Interviewer: What is the target, and where does the binder sit?

Designer: It is an N-acetyltransferase domain-containing protein from Bdellovibrionota. The site combines a largely hydrophobic helix face, neighbouring strands and a polar loop. Every structure and outcome here is a computed prediction, with no binding measurement behind it.

Interviewer: The target's sequence is: MRGMSDLTIEYFLYDQISSDIVKEIVSMEREIFPSPMKEEKIARELSSKFNITILIAYEEGNPIGYKVGFERSKRIYYSWIGGVIPIHRGKGIASELMRRQHQIITEMGYRVVCTQTSNSFKPMVILNLNSGFDIKGVIQSTGDDYLTIVMEKALS

The starting minibinder, of 65 residues, is: SDNSPNSQKDFIKLLKKLMATDDKEEFKELLEDFFKIDLDEEDYDVEEIYKSVKNSKGFPAKKEQ

How do they meet?

Designer: The binder's first helix lies against the target's strands and the loop around Y146. Its second helix meets target K122, V125 and I126, and its third meets L129 and N130. Each step makes substitutions in the incumbent, the best binder so far, and is judged against it.

Interviewer: What does Y44→F do, in the loop before the third helix?

Designer: It is an equally good predicted binder, and the incumbent stays. Either ring rests on target I126, L127 and N130, so the tyrosine hydroxyl appears to add little.

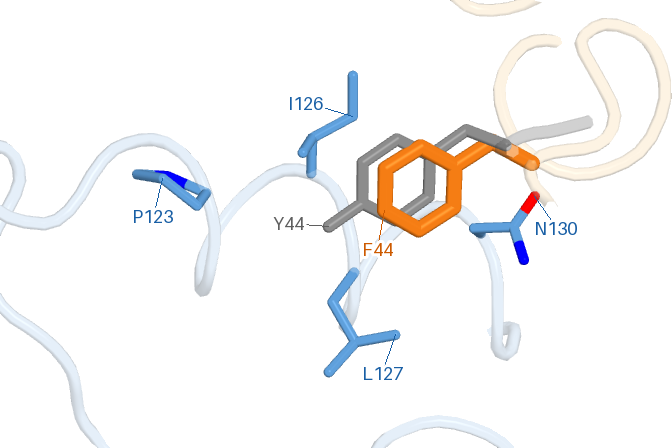
Y44→F near target P123, I126, L127 and N130, with the old side chain gray, the new one orange and target residues blue. Throughout, dashed lines are the polar contacts of just the one model drawn; the text counts only contacts that most of the models share.

Interviewer: And Y44→S with another loop substitution, S56→L?

Designer: That is a far poorer predicted binder, with no reliable placement on the target. Serine removes the ring that covered target I126, L127 and N130, while leucine lacks the hydroxyl that bonded to the backbone of target I135. Either loss could be responsible.

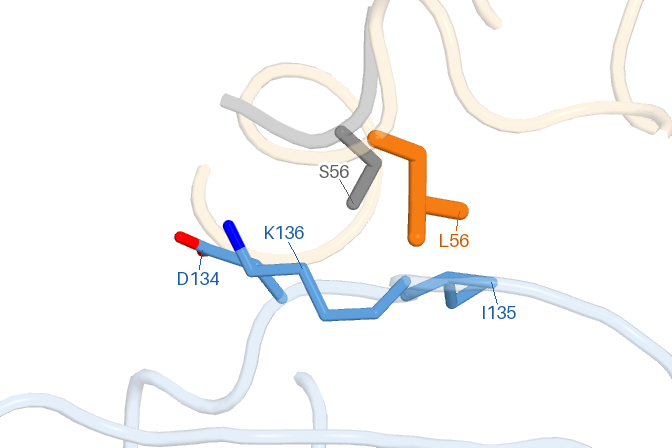
S56→L, overlaid on the earlier design's pose, beside target D134, I135 and K136.

Interviewer: What about L15→F, in the first helix?

Designer: Predicted binding is about unchanged, so leucine stays. Both side chains lean on target I135, and binder Q8 loses its packing against target Y146. The larger ring seems tolerated but finds no new partner.

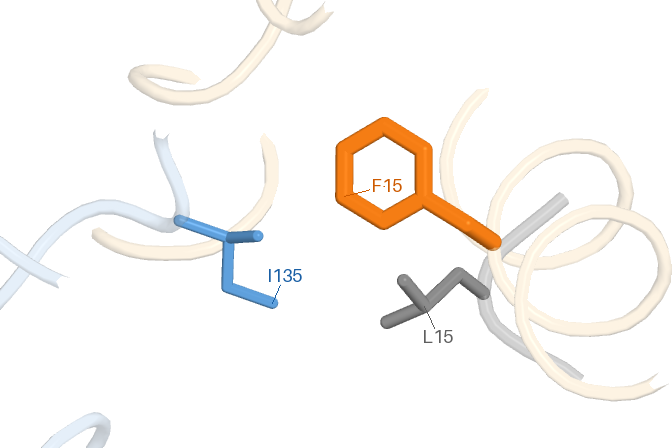
L15→F beside target I135.

Interviewer: Suppose S52→E in the third helix comes with P60→I in the tail?

Designer: The variant is expected to be a much weaker binder, and its position becomes uncertain. S52 sat against target L129 and donated a hydrogen bond to its backbone, which a longer, negatively charged glutamate cannot do. P60 only grazed target K136. That makes the serine the likelier cause, though the pair does not isolate it.

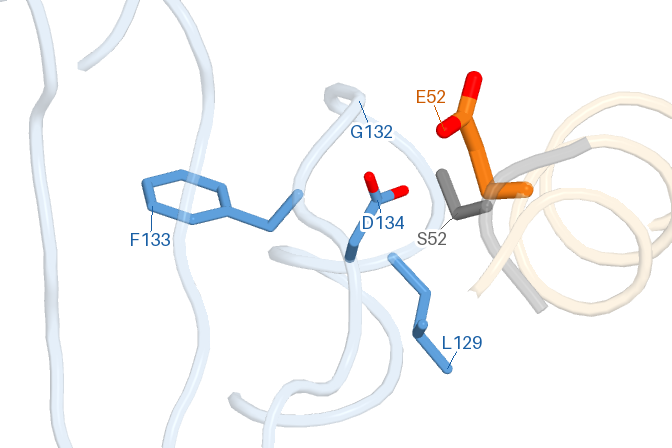
S52→E near target L129, G132, F133 and D134.

Interviewer: How does Y44→V fare alongside N55→E, in the third helix?

Designer: It is a much poorer predicted binder, without a trustworthy pose. Valine is hydrophobic but may be too short to replace the ring on the target helix. Binder N55 brushed target D134, so glutamate there could also introduce charge repulsion.

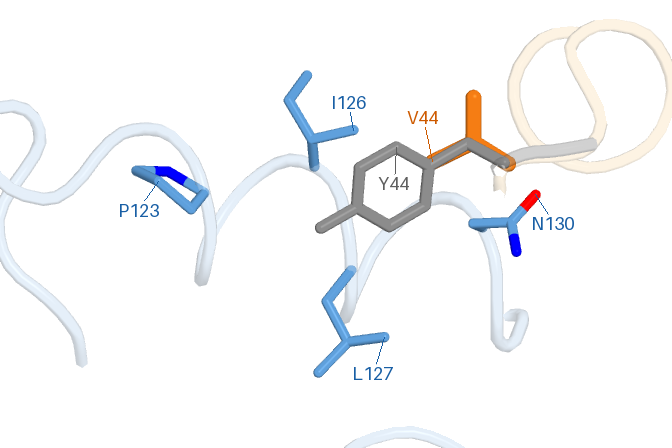
Y44→V near target P123, I126, L127 and N130.

Interviewer: And Y44→W with S56→D?

Designer: Expect a far weaker binder, again with no dependable placement. Tryptophan may crowd the target helix, and aspartate cannot donate serine's hydrogen bond to the backbone of target I135. Every setback involving position 44 includes a second substitution, so the need for a ring of tyrosine's size remains an inference.

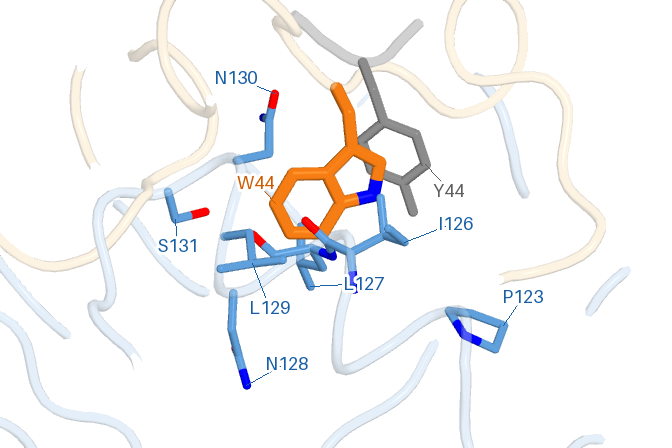
Y44→W, overlaid on the earlier design's pose, near target P123 and I126 through S131.

Interviewer: What happens next door in that loop, with D45→S?

Designer: This is a far better predicted binder and becomes the incumbent. Both residues bond to target N130 through their own backbone, and binder N55 now settles against target D134. Those contacts hardly explain so large a gain. Removing a charge or changing the loop's preferred shape might contribute.

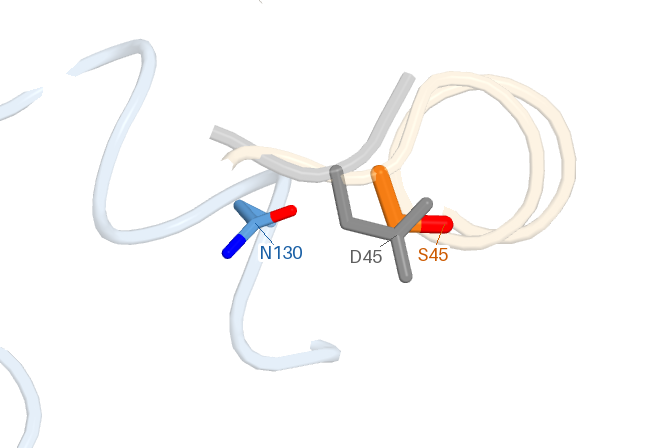
D45→S beside target N130.

Interviewer: With S45 carried forward, what does V53→W do in the third helix?

Designer: It gives a far poorer predicted binder that cannot be placed with confidence. Valine fitted against target L129, and the bulky indole probably has too little room there.

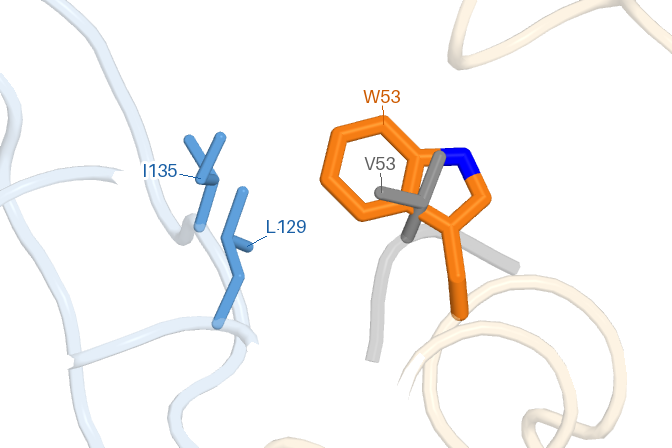
V53→W, overlaid on the earlier design's pose, near target L129 and I135.

Interviewer: And F34→W, in the second helix?

Designer: That is expected to be a weaker binder. Tryptophan, like phenylalanine, only skims target K122. Meanwhile binder Q8 loses its packing with target Y146, and binder F11 with target V125, suggesting that the extra bulk disturbs the first helix.

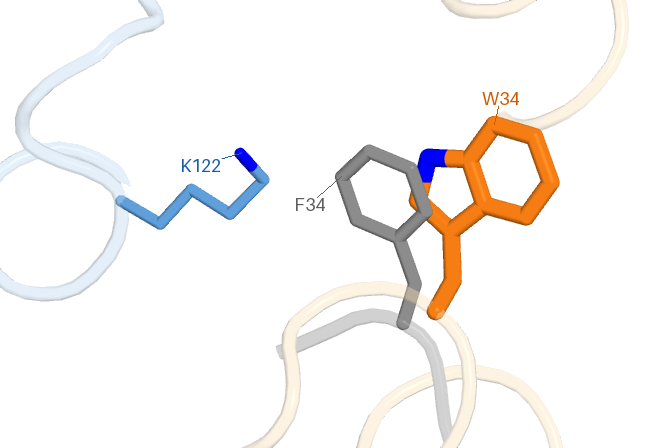
F34→W beside target K122.

Interviewer: What comes of F59→D, in the tail?

Designer: A much poorer predicted binder. Phenylalanine lay across the target strand at I135, K136 and G137, whereas aspartate scarcely reaches K136. Binder N55 also loses its contact with target D134. A negative charge near lysine apparently cannot replace that broad nonpolar cover.

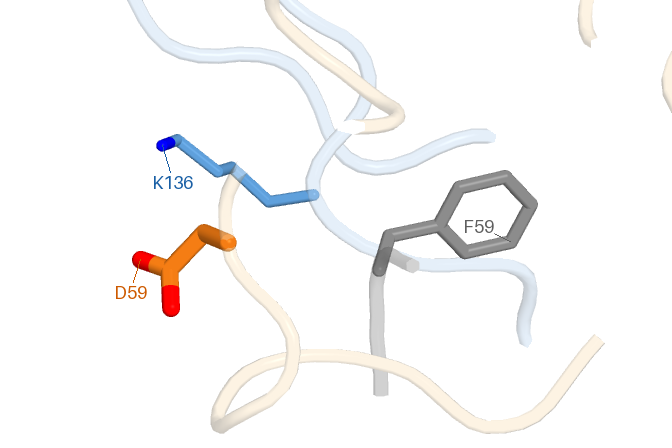
F59→D near target K136, with the old binder overlaid on the new pose.

Interviewer: Back in the second helix, what about F34→Y?

Designer: It is a better predicted binder and takes over as incumbent. The glancing contact with target K122 becomes real packing plus a hydrogen bond, and the backbone of binder S7 gains a bond to target N119. The bond to K122 uses Y34's backbone, so the new hydroxyl may help indirectly. Given the tryptophan result, added size alone is an unlikely explanation.

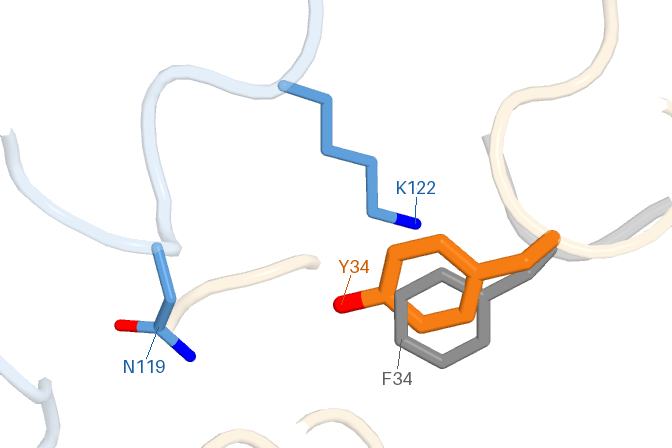
F34→Y near target N119 and K122.

Interviewer: Keeping Y34, what follows from Q8→E in the first helix together with V53→F?

Designer: The pair is expected to make a far weaker binder, with no convincing pose. Q8 bonded to target Q140 and the backbone of D144, nestling among Q140, D145, Y146 and L147. Glutamate loses the amide donor and brings negative charge toward the target's aspartates. Phenylalanine at 53 could also crowd target L129, so the blame cannot be assigned.

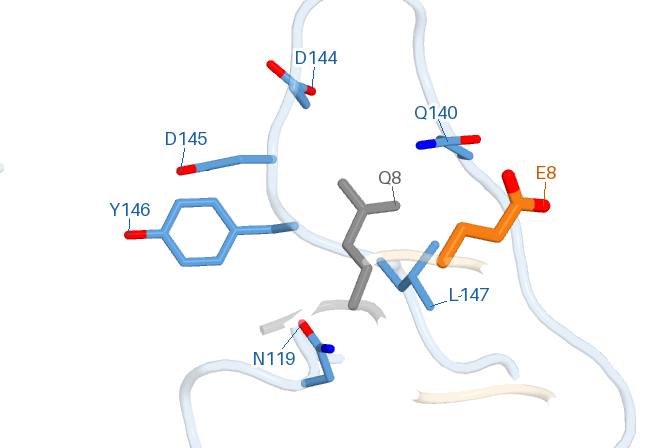
Q8→E among target N119, Q140 and D144 through L147.

Interviewer: And Q8→L by itself?

Designer: It is a far poorer predicted binder. Leucine touches target V138 and L147 but gives up glutamine's hydrogen bonds. Binder S4 and N6 gain contacts, while S7 and F11 lose theirs with target N119, and binder I12 leaves target L147. This polar loop seems to need hydrogen bonding that a hydrophobic side chain cannot supply.

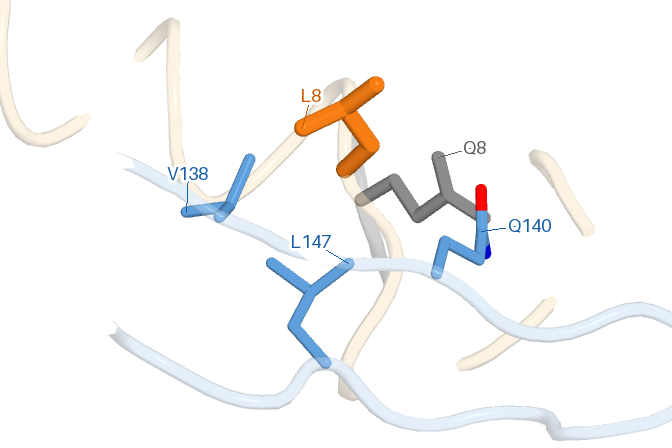
Q8→L near target V138, Q140 and L147, with the old binder overlaid on the new pose.

Interviewer: What do G58→P and K63→V do in the tail?

Designer: Together they are expected to give a stronger binder, and both enter the incumbent. Neither original residue held a steady contact. Proline now rests on target I135 and may stiffen the tail, while valine finds no lasting partner. Binder Q8 also trades its bond to target Q140 for bonds to the backbone of S141, D145 and Y146. Proline's contact is suggestive, but neither substitution is tested alone.

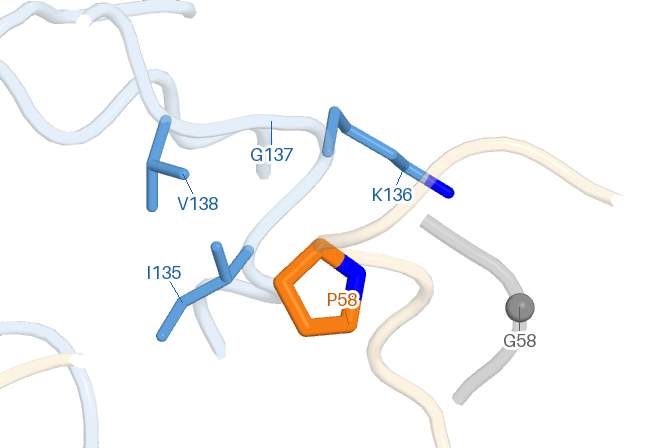
G58→P near target I135 through V138, with the old binder overlaid on the new pose.

Interviewer: Beside that proline, how does K57→E fare?

Designer: It is a poorer predicted binder. The backbone bond to target I135 persists, glutamate meets target K136, and the tail gains contacts with target V138 and I139. However, binder Q8 loses its bonds to target S141 and D145, and binder I12 leaves target Q140. The gains along the tail may come at the first helix's expense.

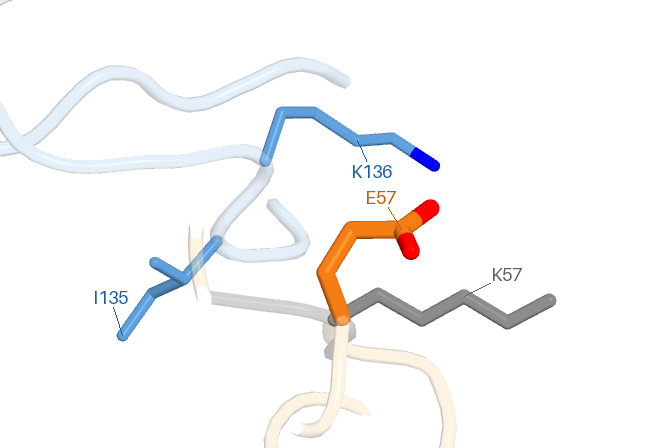
K57→E beside target I135 and K136.

Interviewer: What about F35→P, in the second helix?

Designer: A much weaker binder is expected. Phenylalanine covered target K122, V125 and I126, whereas proline keeps no stable contact and probably distorts the helix. The pose shifts, with binder F11 moving onto target K122 and I126, and binder Q8 losing contacts with target Q140 and S141.

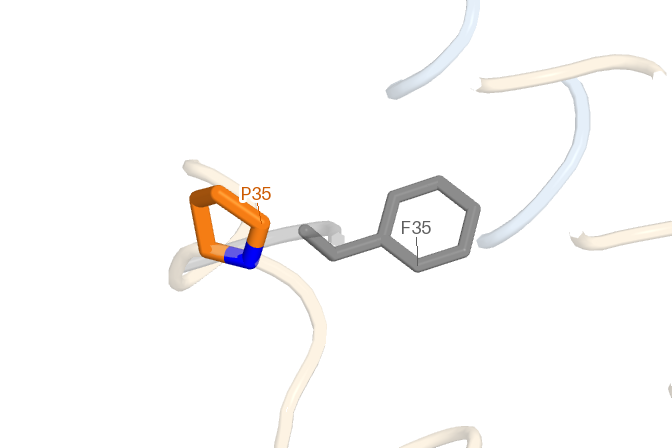
F35→P, with the old binder overlaid on the new pose and no target residue close enough to draw.

Interviewer: And S4→N, in the loop before the first helix?

Designer: It is a comparable predicted binder, so the incumbent stands. S4 has no consistent contact at this stage, and asparagine merely brushes target D145. Binder Q8 loses its backbone bond to that residue at little apparent cost.

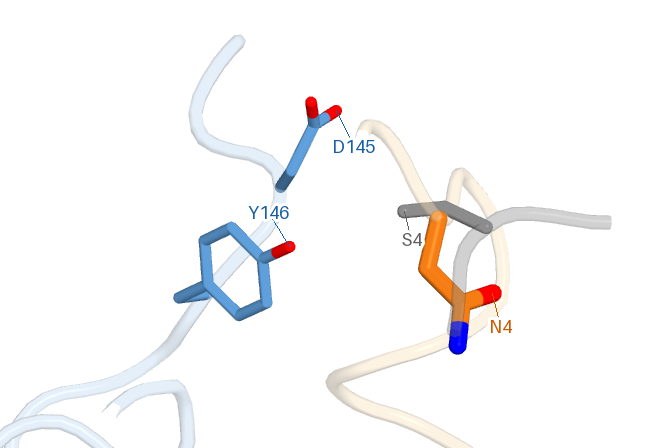
S4→N near target D145 and Y146.

Interviewer: Which design comes out best overall?

Designer: The one carrying D45→S, F34→Y, G58→P and K63→V. It is a far better predicted binder than the start, with a confidently modelled interface. Its sequence is: SDNSPNSQKDFIKLLKKLMATDDKEEFKELLEDYFKIDLDEEDYSVEEIYKSVKNSKPFPAKVEQ

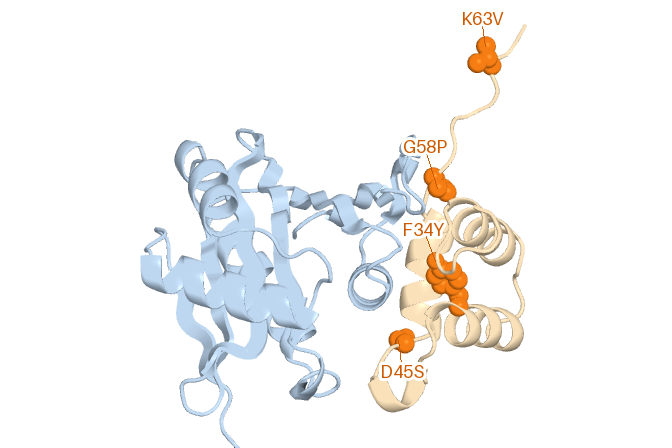
The final complex, with the target pale blue, the binder pale orange and side chains that differ from the start as orange spheres.

Interviewer: So what does this target want from a binder?

Designer: The predictions favor glutamine at binder position 8, hydrogen bonding into the target's polar loop, with hydrophobic F11, I12 and L15 alongside. Against the target helix they favor tyrosine at 34, phenylalanine at 35, either of those rings at 44, serine at 45 and a compact valine at 53. Binder S52 and S56 offer small hydroxyl side chains to the target's backbone, and P58 covers target I135, though none of these is tested in isolation.

They disfavor leucine at 8, tryptophan at 34 or 53, proline at 35, and acids at 57 or 59, although F59 is no longer among the final design's contacts. Extra tail contacts appear not to pay when the first helix loosens its hold.